Q: Which surface of the target, bacterioferritin, does this 90-residue minibinder cover?

Target: MKGSEAVIEALQNALTAELTAINQYFVHAEMFEDWGYTRIGNKIKMDSIDEMKHAEVLIERMLYFEAKPNVTKPLSVKIGDKPEEMLKNDLALEYEAVAHLNKCIKLATEEGDNGSRDLFLKLLNDEEGHVDWLEAQLDQIEQMGIQNYLLAQAKEEE

Starting binder: MSDDELAIPFPKDVRKYDERILAKLLRFNARYFGGFLSKLSDEDFRELAKAAYEAFTKPGVKEATVTVAGETYVLRLIEDNIIIERVKEQ

Computed backbone of the complex, before any changes:
């Protein structure tokens, strides 16, 4: 099926953002696990896998429009040096995703592409969940301090 | 997109670590996007990552060729990413 060129561009831009998140979150997860903070490390790794699921549905939509997905574009990941910076960098990426997905929803509506609008809305809801979780982590760090926060994250996974 | 190409982030912050994080990142992406890498063992991913580290920590080096598990790969460093391409035999 032919799709709007503007919507196809939005799908590609969303896909590149998802690929950036996949890789950034995976590296952060591995860093947390290497430091022994396995509780947070496992959670962030699951979030990276969720972003891979987002990338899959974006690719499927582009293929439905007979568009060629590009997964070889260089990705601008921001790896933190310390736990709080890592969480802040992840939160910044989620804020960018929320802002972009809201624009995608508006564009898809204007183009009469309700299928892509619904896809973007489902992704937006997931990203807002990630924002809520990251904000809660940063709030906990502010309330109890980084050392007490990290002590809770060093528990062995059950 | 080509089944024989994949982009993997390799910024300065990842380069601070040894090849193990890059090897895990390669394996993770290979499960979902790099079908041409799907048969490689964990040690094979370490060999790929080691080759990338040995090449791209040298000033000005932007390309390397490596053979792992009987397959030849071209690695290109572009905008802090490694673009991995399998060289198809003719």
């Amino acid at each position: 099926m032919k799709g709007s060129e503007a919507v196809i561009e939005a799908l590609q831009n969303a896909l590149t953002a998802e690929l950036t998140a996949i890789n950034q979150y995976f590296v952060h997860a591995e860093m947390f696990e290497d430091w022994g903070y396995t509780r947070i490390g496992n959670k962030i790794k699951m979030d990276s896998i969720d972003e891979m699921k987002h990338a899959e549905v974006l690719i499927e939509r582009m293929l439905y429009f007979e568009a060629k997905p590009n997964v070889t574009k260089p990705l601008s990941v921001k790896i933190g040096d310390k736990p709080e910076e890592m969480l802040k960098n992840d939160l910044a990426l989620e804020y960018e995703a929320v802002a972009h997905l809201n624009k995608c929803i508006k564009l898809a509506t204007e183009e009469g592409d309700n299928g892509s609008r619904d896809l973007f809305l489902k992704l937006l809801n997931d990203e807002e969940g990630h924002v809520d979780w990251l904000e809660a982590q940063l709030d906990q760090i502010e309330q109890m301090g980084i050392q007490n926060y990290l002590l809770a994250q060093a528990k062995e996974e059950e | 997109m080509s089944d024989d190409e994949l982009a993997i982030p390799f910024p300065k912050d990842v380069r601070k670590y040894d090849e193990r994080i890059l090897a895990k990142l390669l394996r993770f992406n290979a499960r979902y996007f790099g079908g041409f890498l799907s048969k490689l063992s964990d040690e094979d991913f370490r060999e790929l990552a080691k080759a990338a580290y040995e090449a791209f920590t040298k000033p000005g080096v932007k390309e390397a060729t490596v053979t792992v598990a009987g397959e030849t790969y071209v690695l290109r460093l572009i905008e802090d990413n490694i673009i991995i391409e399998r060289v198809k035999e003719q």

A: It covers a largely hydrophobic helical face, including target I22, F26, V27 and M52, with polar N23 among them, and the neighboring loop from V71 to D81. The structures are computed, and every change in binding described here is predicted rather than measured.

Q: Binder P11 sits in a loop against target V77. What does P11L do?

A: It is predicted to be helpful, and this variant becomes the working design. Leucine touches both V77 and I79 of the target, so its reach probably buries more hydrophobic surface. Nearby, binder D13 loses a like-charge encounter with target D81, and binder K16 moves its salt bridge from target D81 to D34.

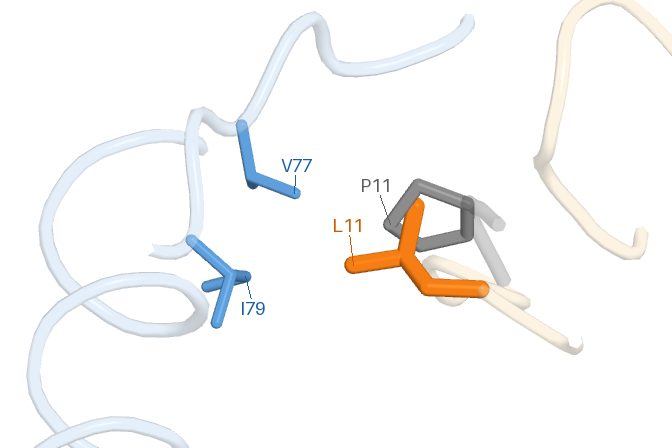
P11L beside target V77 and I79, with the old side chain gray, the new one orange and target residues blue. Dashes in these pictures mark polar contacts in a single prediction; the text goes by what most predictions agree on, which may be fewer bonds.

Q: Binder M1, at the chain's tip, now grazes target K68 and P69. What if M1V comes with the reversal L11P?

A: The pair ranks worse and is dropped. Valine reaches target I59 and V71, but proline gives up target I79. Undoing the earlier gain is a likely cause, though neither swap is isolated here.

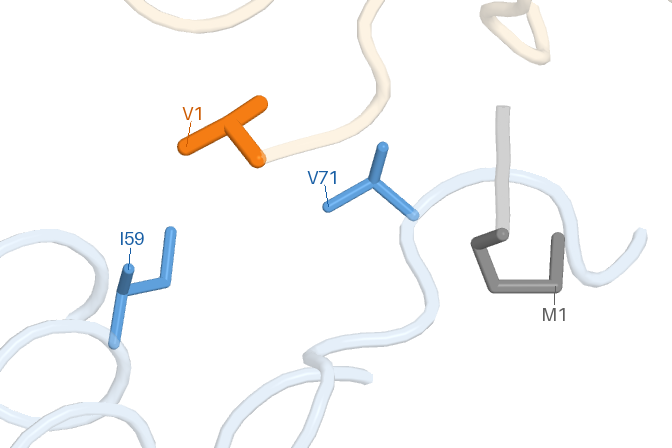
M1V near target I59 and V71, with the old binder overlaid on the new pose.

Q: Binder K16 touches target M31 and W35 besides bridging to D34, while F28, in the binder's first helix, meets target I22, F26, S48, I49 and M52. How do K16N and F28M fare?

A: Together they are computed to be favorable, and both are kept. Asparagine retains target M31, and methionine retains I22, F26 and M52. Flexible methionine may fit this face more comfortably than a rigid ring, even with fewer neighbors.

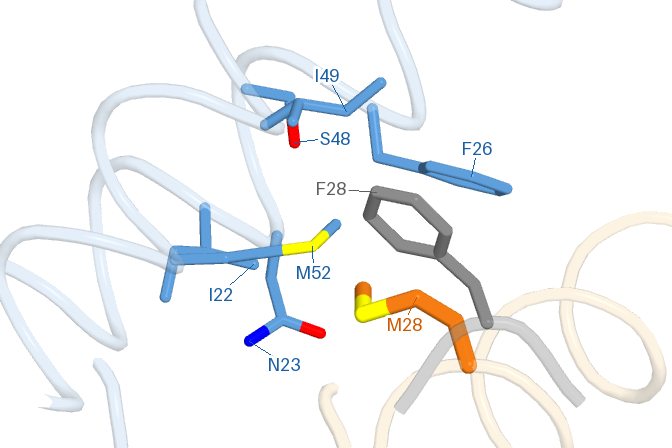
F28M among target I22, N23, F26, S48, I49 and M52.

Q: Binder M1 now rests on target P69 and V71, and binder loop residue Y17 on target V27. What about M1Y with Y17W?

A: This variant is predicted to be deleterious, so the working design stays. Tyrosine adds target I59, while tryptophan still meets only V27. These contacts do not explain the decline.

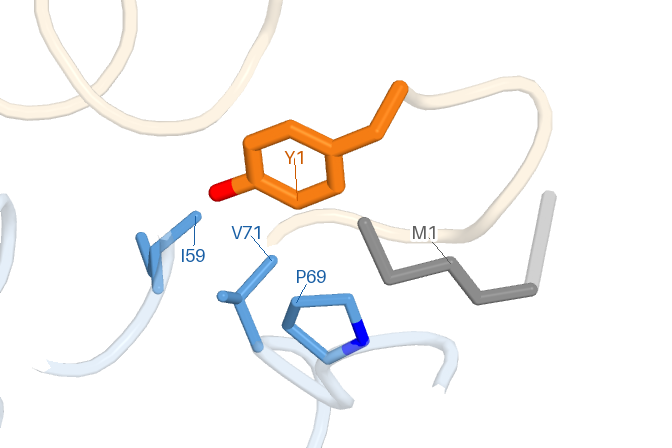
M1Y near target I59, P69 and V71, with the old binder overlaid on the new pose.

Q: In the binder's loops, R15 brushes target D81 and E79 lies against target P74. What comes of R15Y and E79I?

A: They rank worse and are discarded. Tyrosine finds no lasting partner and isoleucine only skims target P74, although binder E5 gains target T72. Two charged residues may have become hydrophobic without being buried in return.

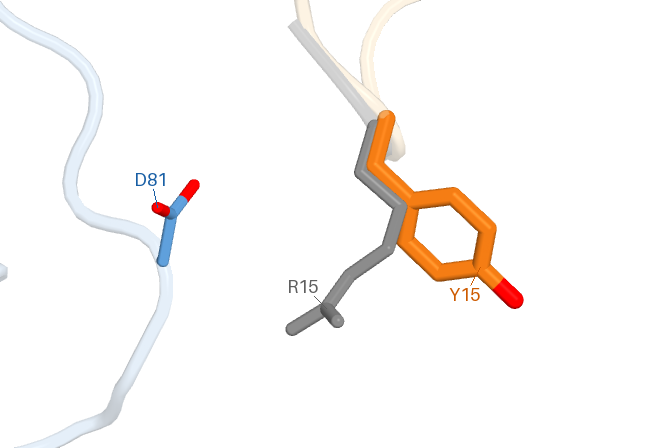
R15Y with target D81.

Q: Binder N16 touches target M31, and binder Y17 touches target V27. Suppose the swaps are N16F and Y17S?

A: The combination is predicted to be harmful and is left behind. Phenylalanine adds target W35, but serine loses V27, and binder I21 leaves target E30. Uncovering V27 plausibly costs more than the new ring supplies.

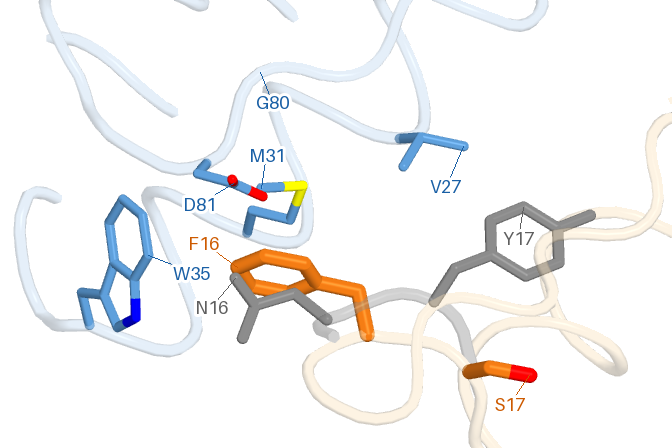
N16F and Y17S near target V27, M31 and W35.

Q: On the binder's strands, E5 lightly meets target V71 and T72, while N81 touches target P74 and hydrogen-bonds to the L75 backbone. What follows from E5N and N81K?

A: The variant ranks far worse and is rejected. No reliable placement emerges for the binder, so its new contacts are unknown. A long, charged lysine may be unable to replace the short amide's backbone bond.

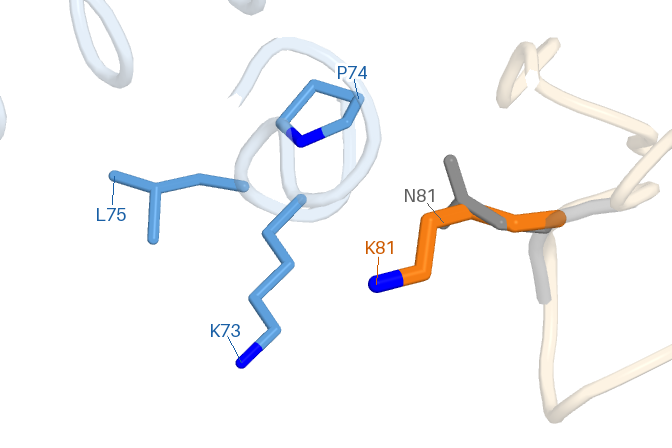
N81K beside target K73, P74 and L75.

Q: Binder strand residue A7 touches target T72 and shares a backbone hydrogen bond with V71. Binder D18 has no stable contact, and Y32, in the first helix, meets target M52 and hydrogen-bonds to E56. How about A7I, D18N and Y32M?

A: The trio is predicted to be beneficial and joins the working design. Isoleucine covers target T72 and P74, methionine covers I22 and M52, and asparagine stays free. Binder F33 trades target I22 and A55 for V71. Added hydrophobic packing may outweigh the lost hydrogen bonds, but no single swap can take the credit.

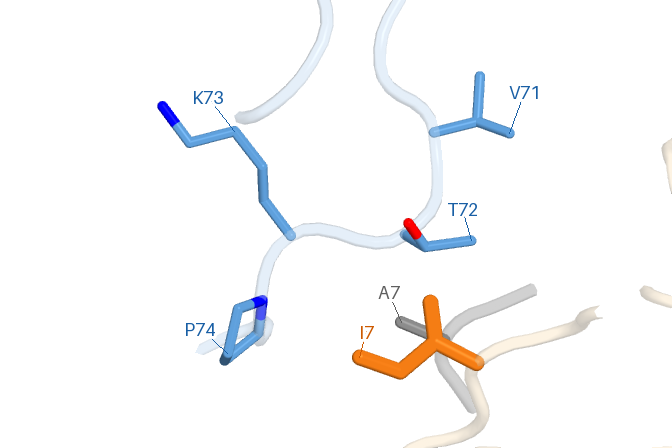
A7I along target V71 to P74.

Q: Binder P9, on the first strand, nestles against target N23, L75 and V77, and binder helix residue N29 hydrogen-bonds to that same N23. What do P9L and N29S do?

A: They are computed to be strongly unfavorable, and neither is kept. The model cannot place the binder with confidence. Serine may be too short for the bond, and leucine may disturb a shape that proline holds.

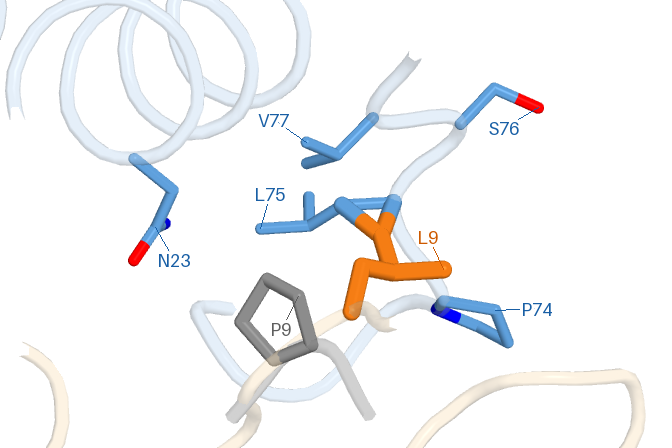
P9L near target N23, L75 and V77.

Q: Binder I7 lies on target T72 and P74, and binder helix residue R20 forms a salt bridge with target D34. What if I7T and R20N accompany N29Q, at target N23's partner?

A: This variant is predicted to be very harmful, so the working design holds. Threonine bonds to the target T72 backbone but loses P74, and the salt bridge disappears. Glutamine still bonds to target N23, though its extra length may strain the fit. Any of the three could contribute.

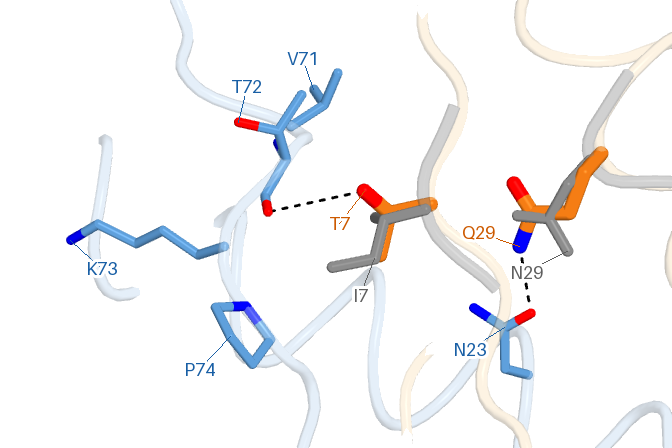
I7T and N29Q with target N23, T72 and P74.

Q: Starting from those same contacts, how does I7W do with N29Q?

A: It ranks far worse and is set aside. Tryptophan spreads over target T72, K73 and P74 and bonds to the T72 backbone. Glutamine keeps its bond, while binder F33 loses target I59. N29Q appears in both steep declines, which casts suspicion on it without isolating it.

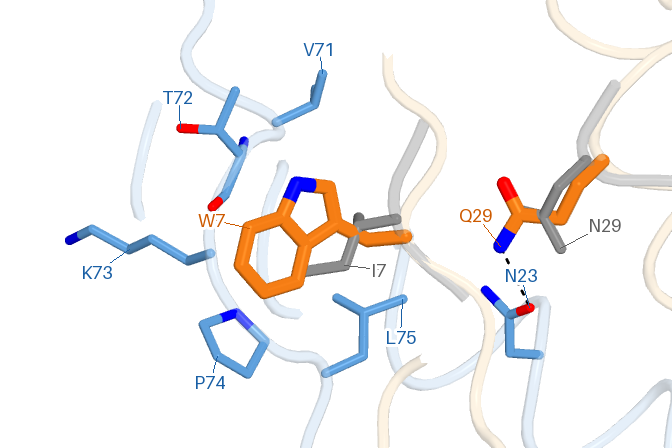
I7W and N29Q with target N23 and V71 to L75.

Q: In the binder's first helix, I21 touches target V27 and E30, and M28 touches target I22, N23, F26 and M52. What about I21T with M28F?

A: The pair is computed to be unfavorable and is not adopted. Threonine loses hold of the target. Phenylalanine regains target S48 and I49 but leaves N23, and binder R20's salt bridge is among the losses elsewhere. The ring may shift the helix while the smaller threonine leaves a gap.

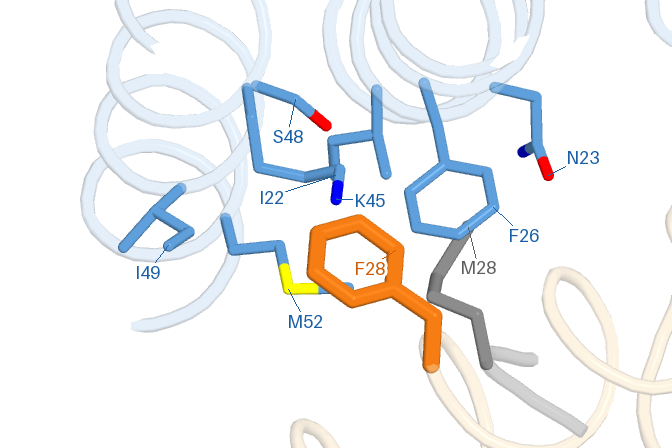
M28F among target I22, N23, F26, S48, I49 and M52.

Q: With binder N16 on target M31, and binder N81 against target P74 and bonded to L75, what do N16W and N81E bring?

A: They are predicted to be severely deleterious and are dropped. Tryptophan has no consistent partner, and glutamate merely skims target T72 to L75. Unlike asparagine, a charged glutamate side chain cannot donate a hydrogen bond, which may loosen this edge of the interface.

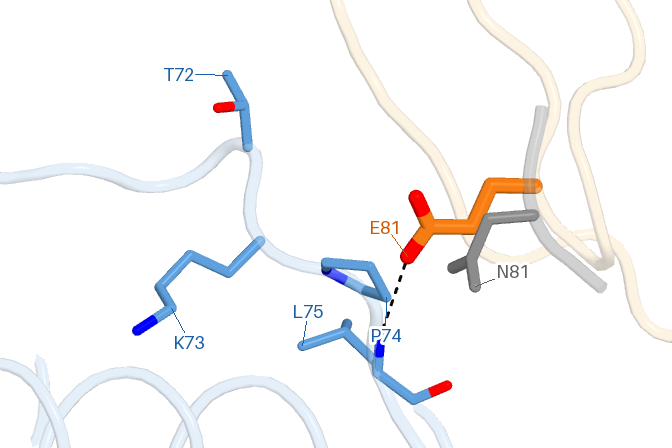
N81E along target T72 to L75.

Q: And N16Y and N81M at those sites, plus P9L at the proline against target N23, L75 and V77?

A: That ranks far worse, leaving the working design unchanged. Leucine loses the proline's contacts, tyrosine only brushes target D81, and methionine meets target K73 and P74 without the backbone bond. Binder L11 also leaves target V77 and I79, suggesting a wider loss of grip on the loop.

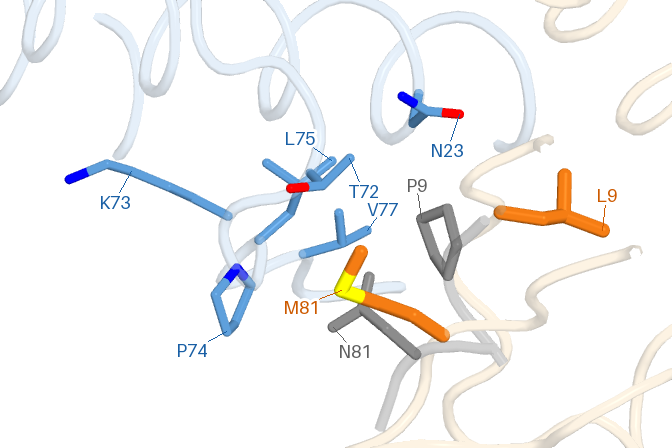
N81M and P9L near target N23, K73, P74, L75 and V77.

Q: Binder strand residues I8 and E85 make no sustained contact with the target. What happens with I8V and E85R?

A: The variant ranks better, and both swaps are carried forward. Neither new residue engages the target, so the contacts offer no explanation.

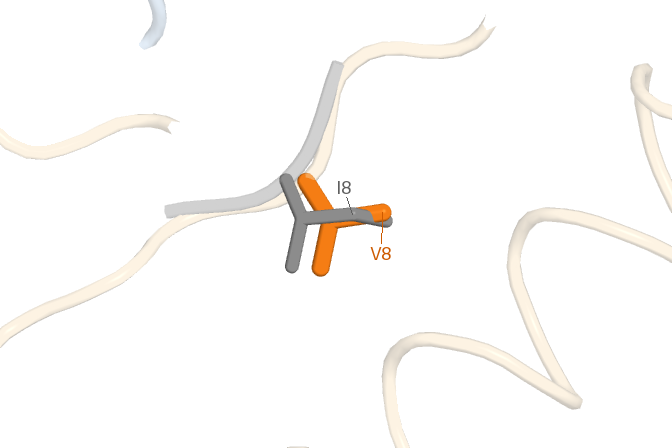
I8V, with no target residue near enough to draw.

Q: Binder I7 still covers target T72 and P74. What does I7M do alone?

A: It is predicted to be about neutral, and isoleucine stays. Methionine adds target K73, but either hydrophobic side chain seems to cover enough of the loop.

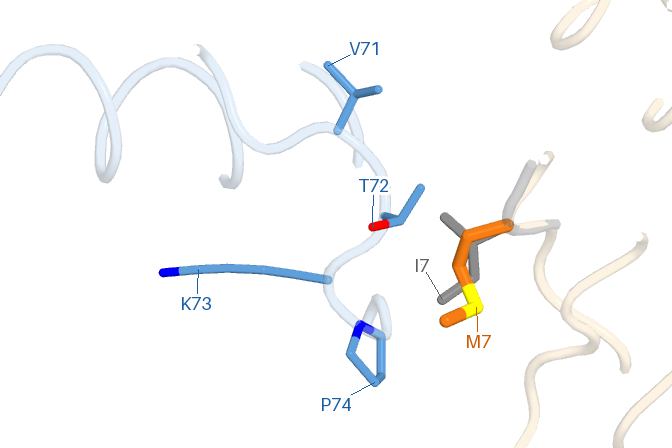
I7M along target V71 to P74.

Q: Binder helix residue K24 leans on target F26 and forms a salt bridge with E30. What if K24H comes with P9E, at the proline facing target N23, L75 and V77?

A: The pair is computed to be highly unfavorable and is rejected. The predicted arrangement is too uncertain to assign contacts. Glutamate would put a charge beside hydrophobic residues, and the shorter, mostly neutral histidine would probably forfeit the salt bridge.

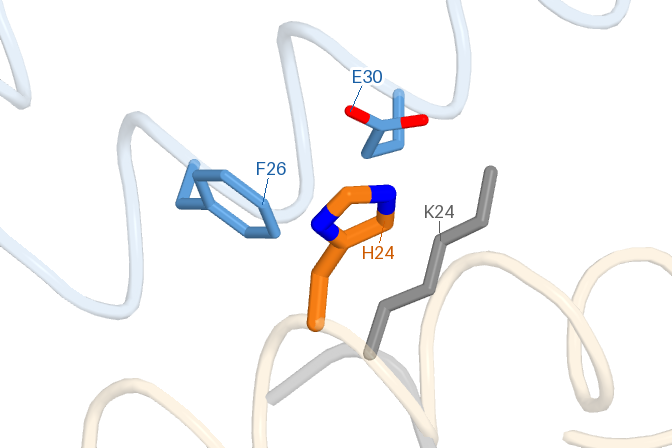
K24H beside target F26 and E30.

Q: Which design is best overall?

A: The one carrying A7I, I8V, P11L, K16N, D18N, F28M, Y32M and E85R. It ranks far better than the start, with a confidently predicted interface.

Final binder: MSDDELIVPFLKDVRNYNERILAKLLRMNARMFGGFLSKLSDEDFRELAKAAYEAFTKPGVKEATVTVAGETYVLRLIEDNIIIRRVKEQ

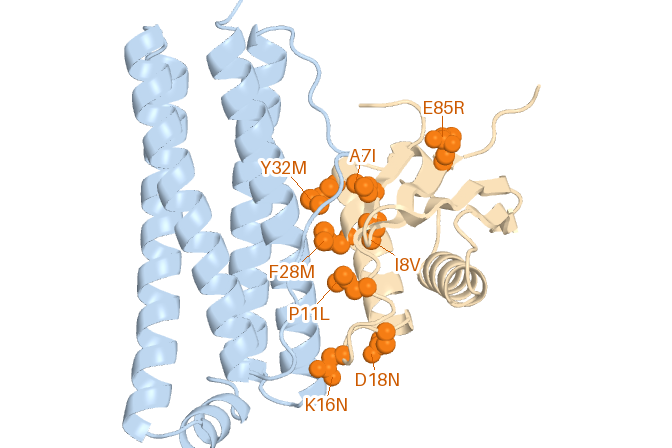
The final complex, with the target pale blue, the binder pale orange and side chains that differ from the start as orange spheres.

Q: What does this target want from a binder?

A: The predictions favor hydrophobic cover of the target's loop by binder L11, V14 and isoleucine or methionine at 7. On the helical face they favor flexible methionines at binder 28 and 32, alongside L25 and F33, with binder Y17 and I21 covering target V27.

They also favor keeping proline at binder 9 and short amides at 29 and 81, which bond to target N23 and the L75 backbone. Every variant altering one of these three ranks far worse, although each carries other swaps too. Positive side chains at binder 20 and 24 complement target D34 and E30.

The predictions discourage charges at binder 9 or 81, and aromatic bulk added merely for reach: no variant introducing an aromatic side chain ranks better, even where it touches more of the target.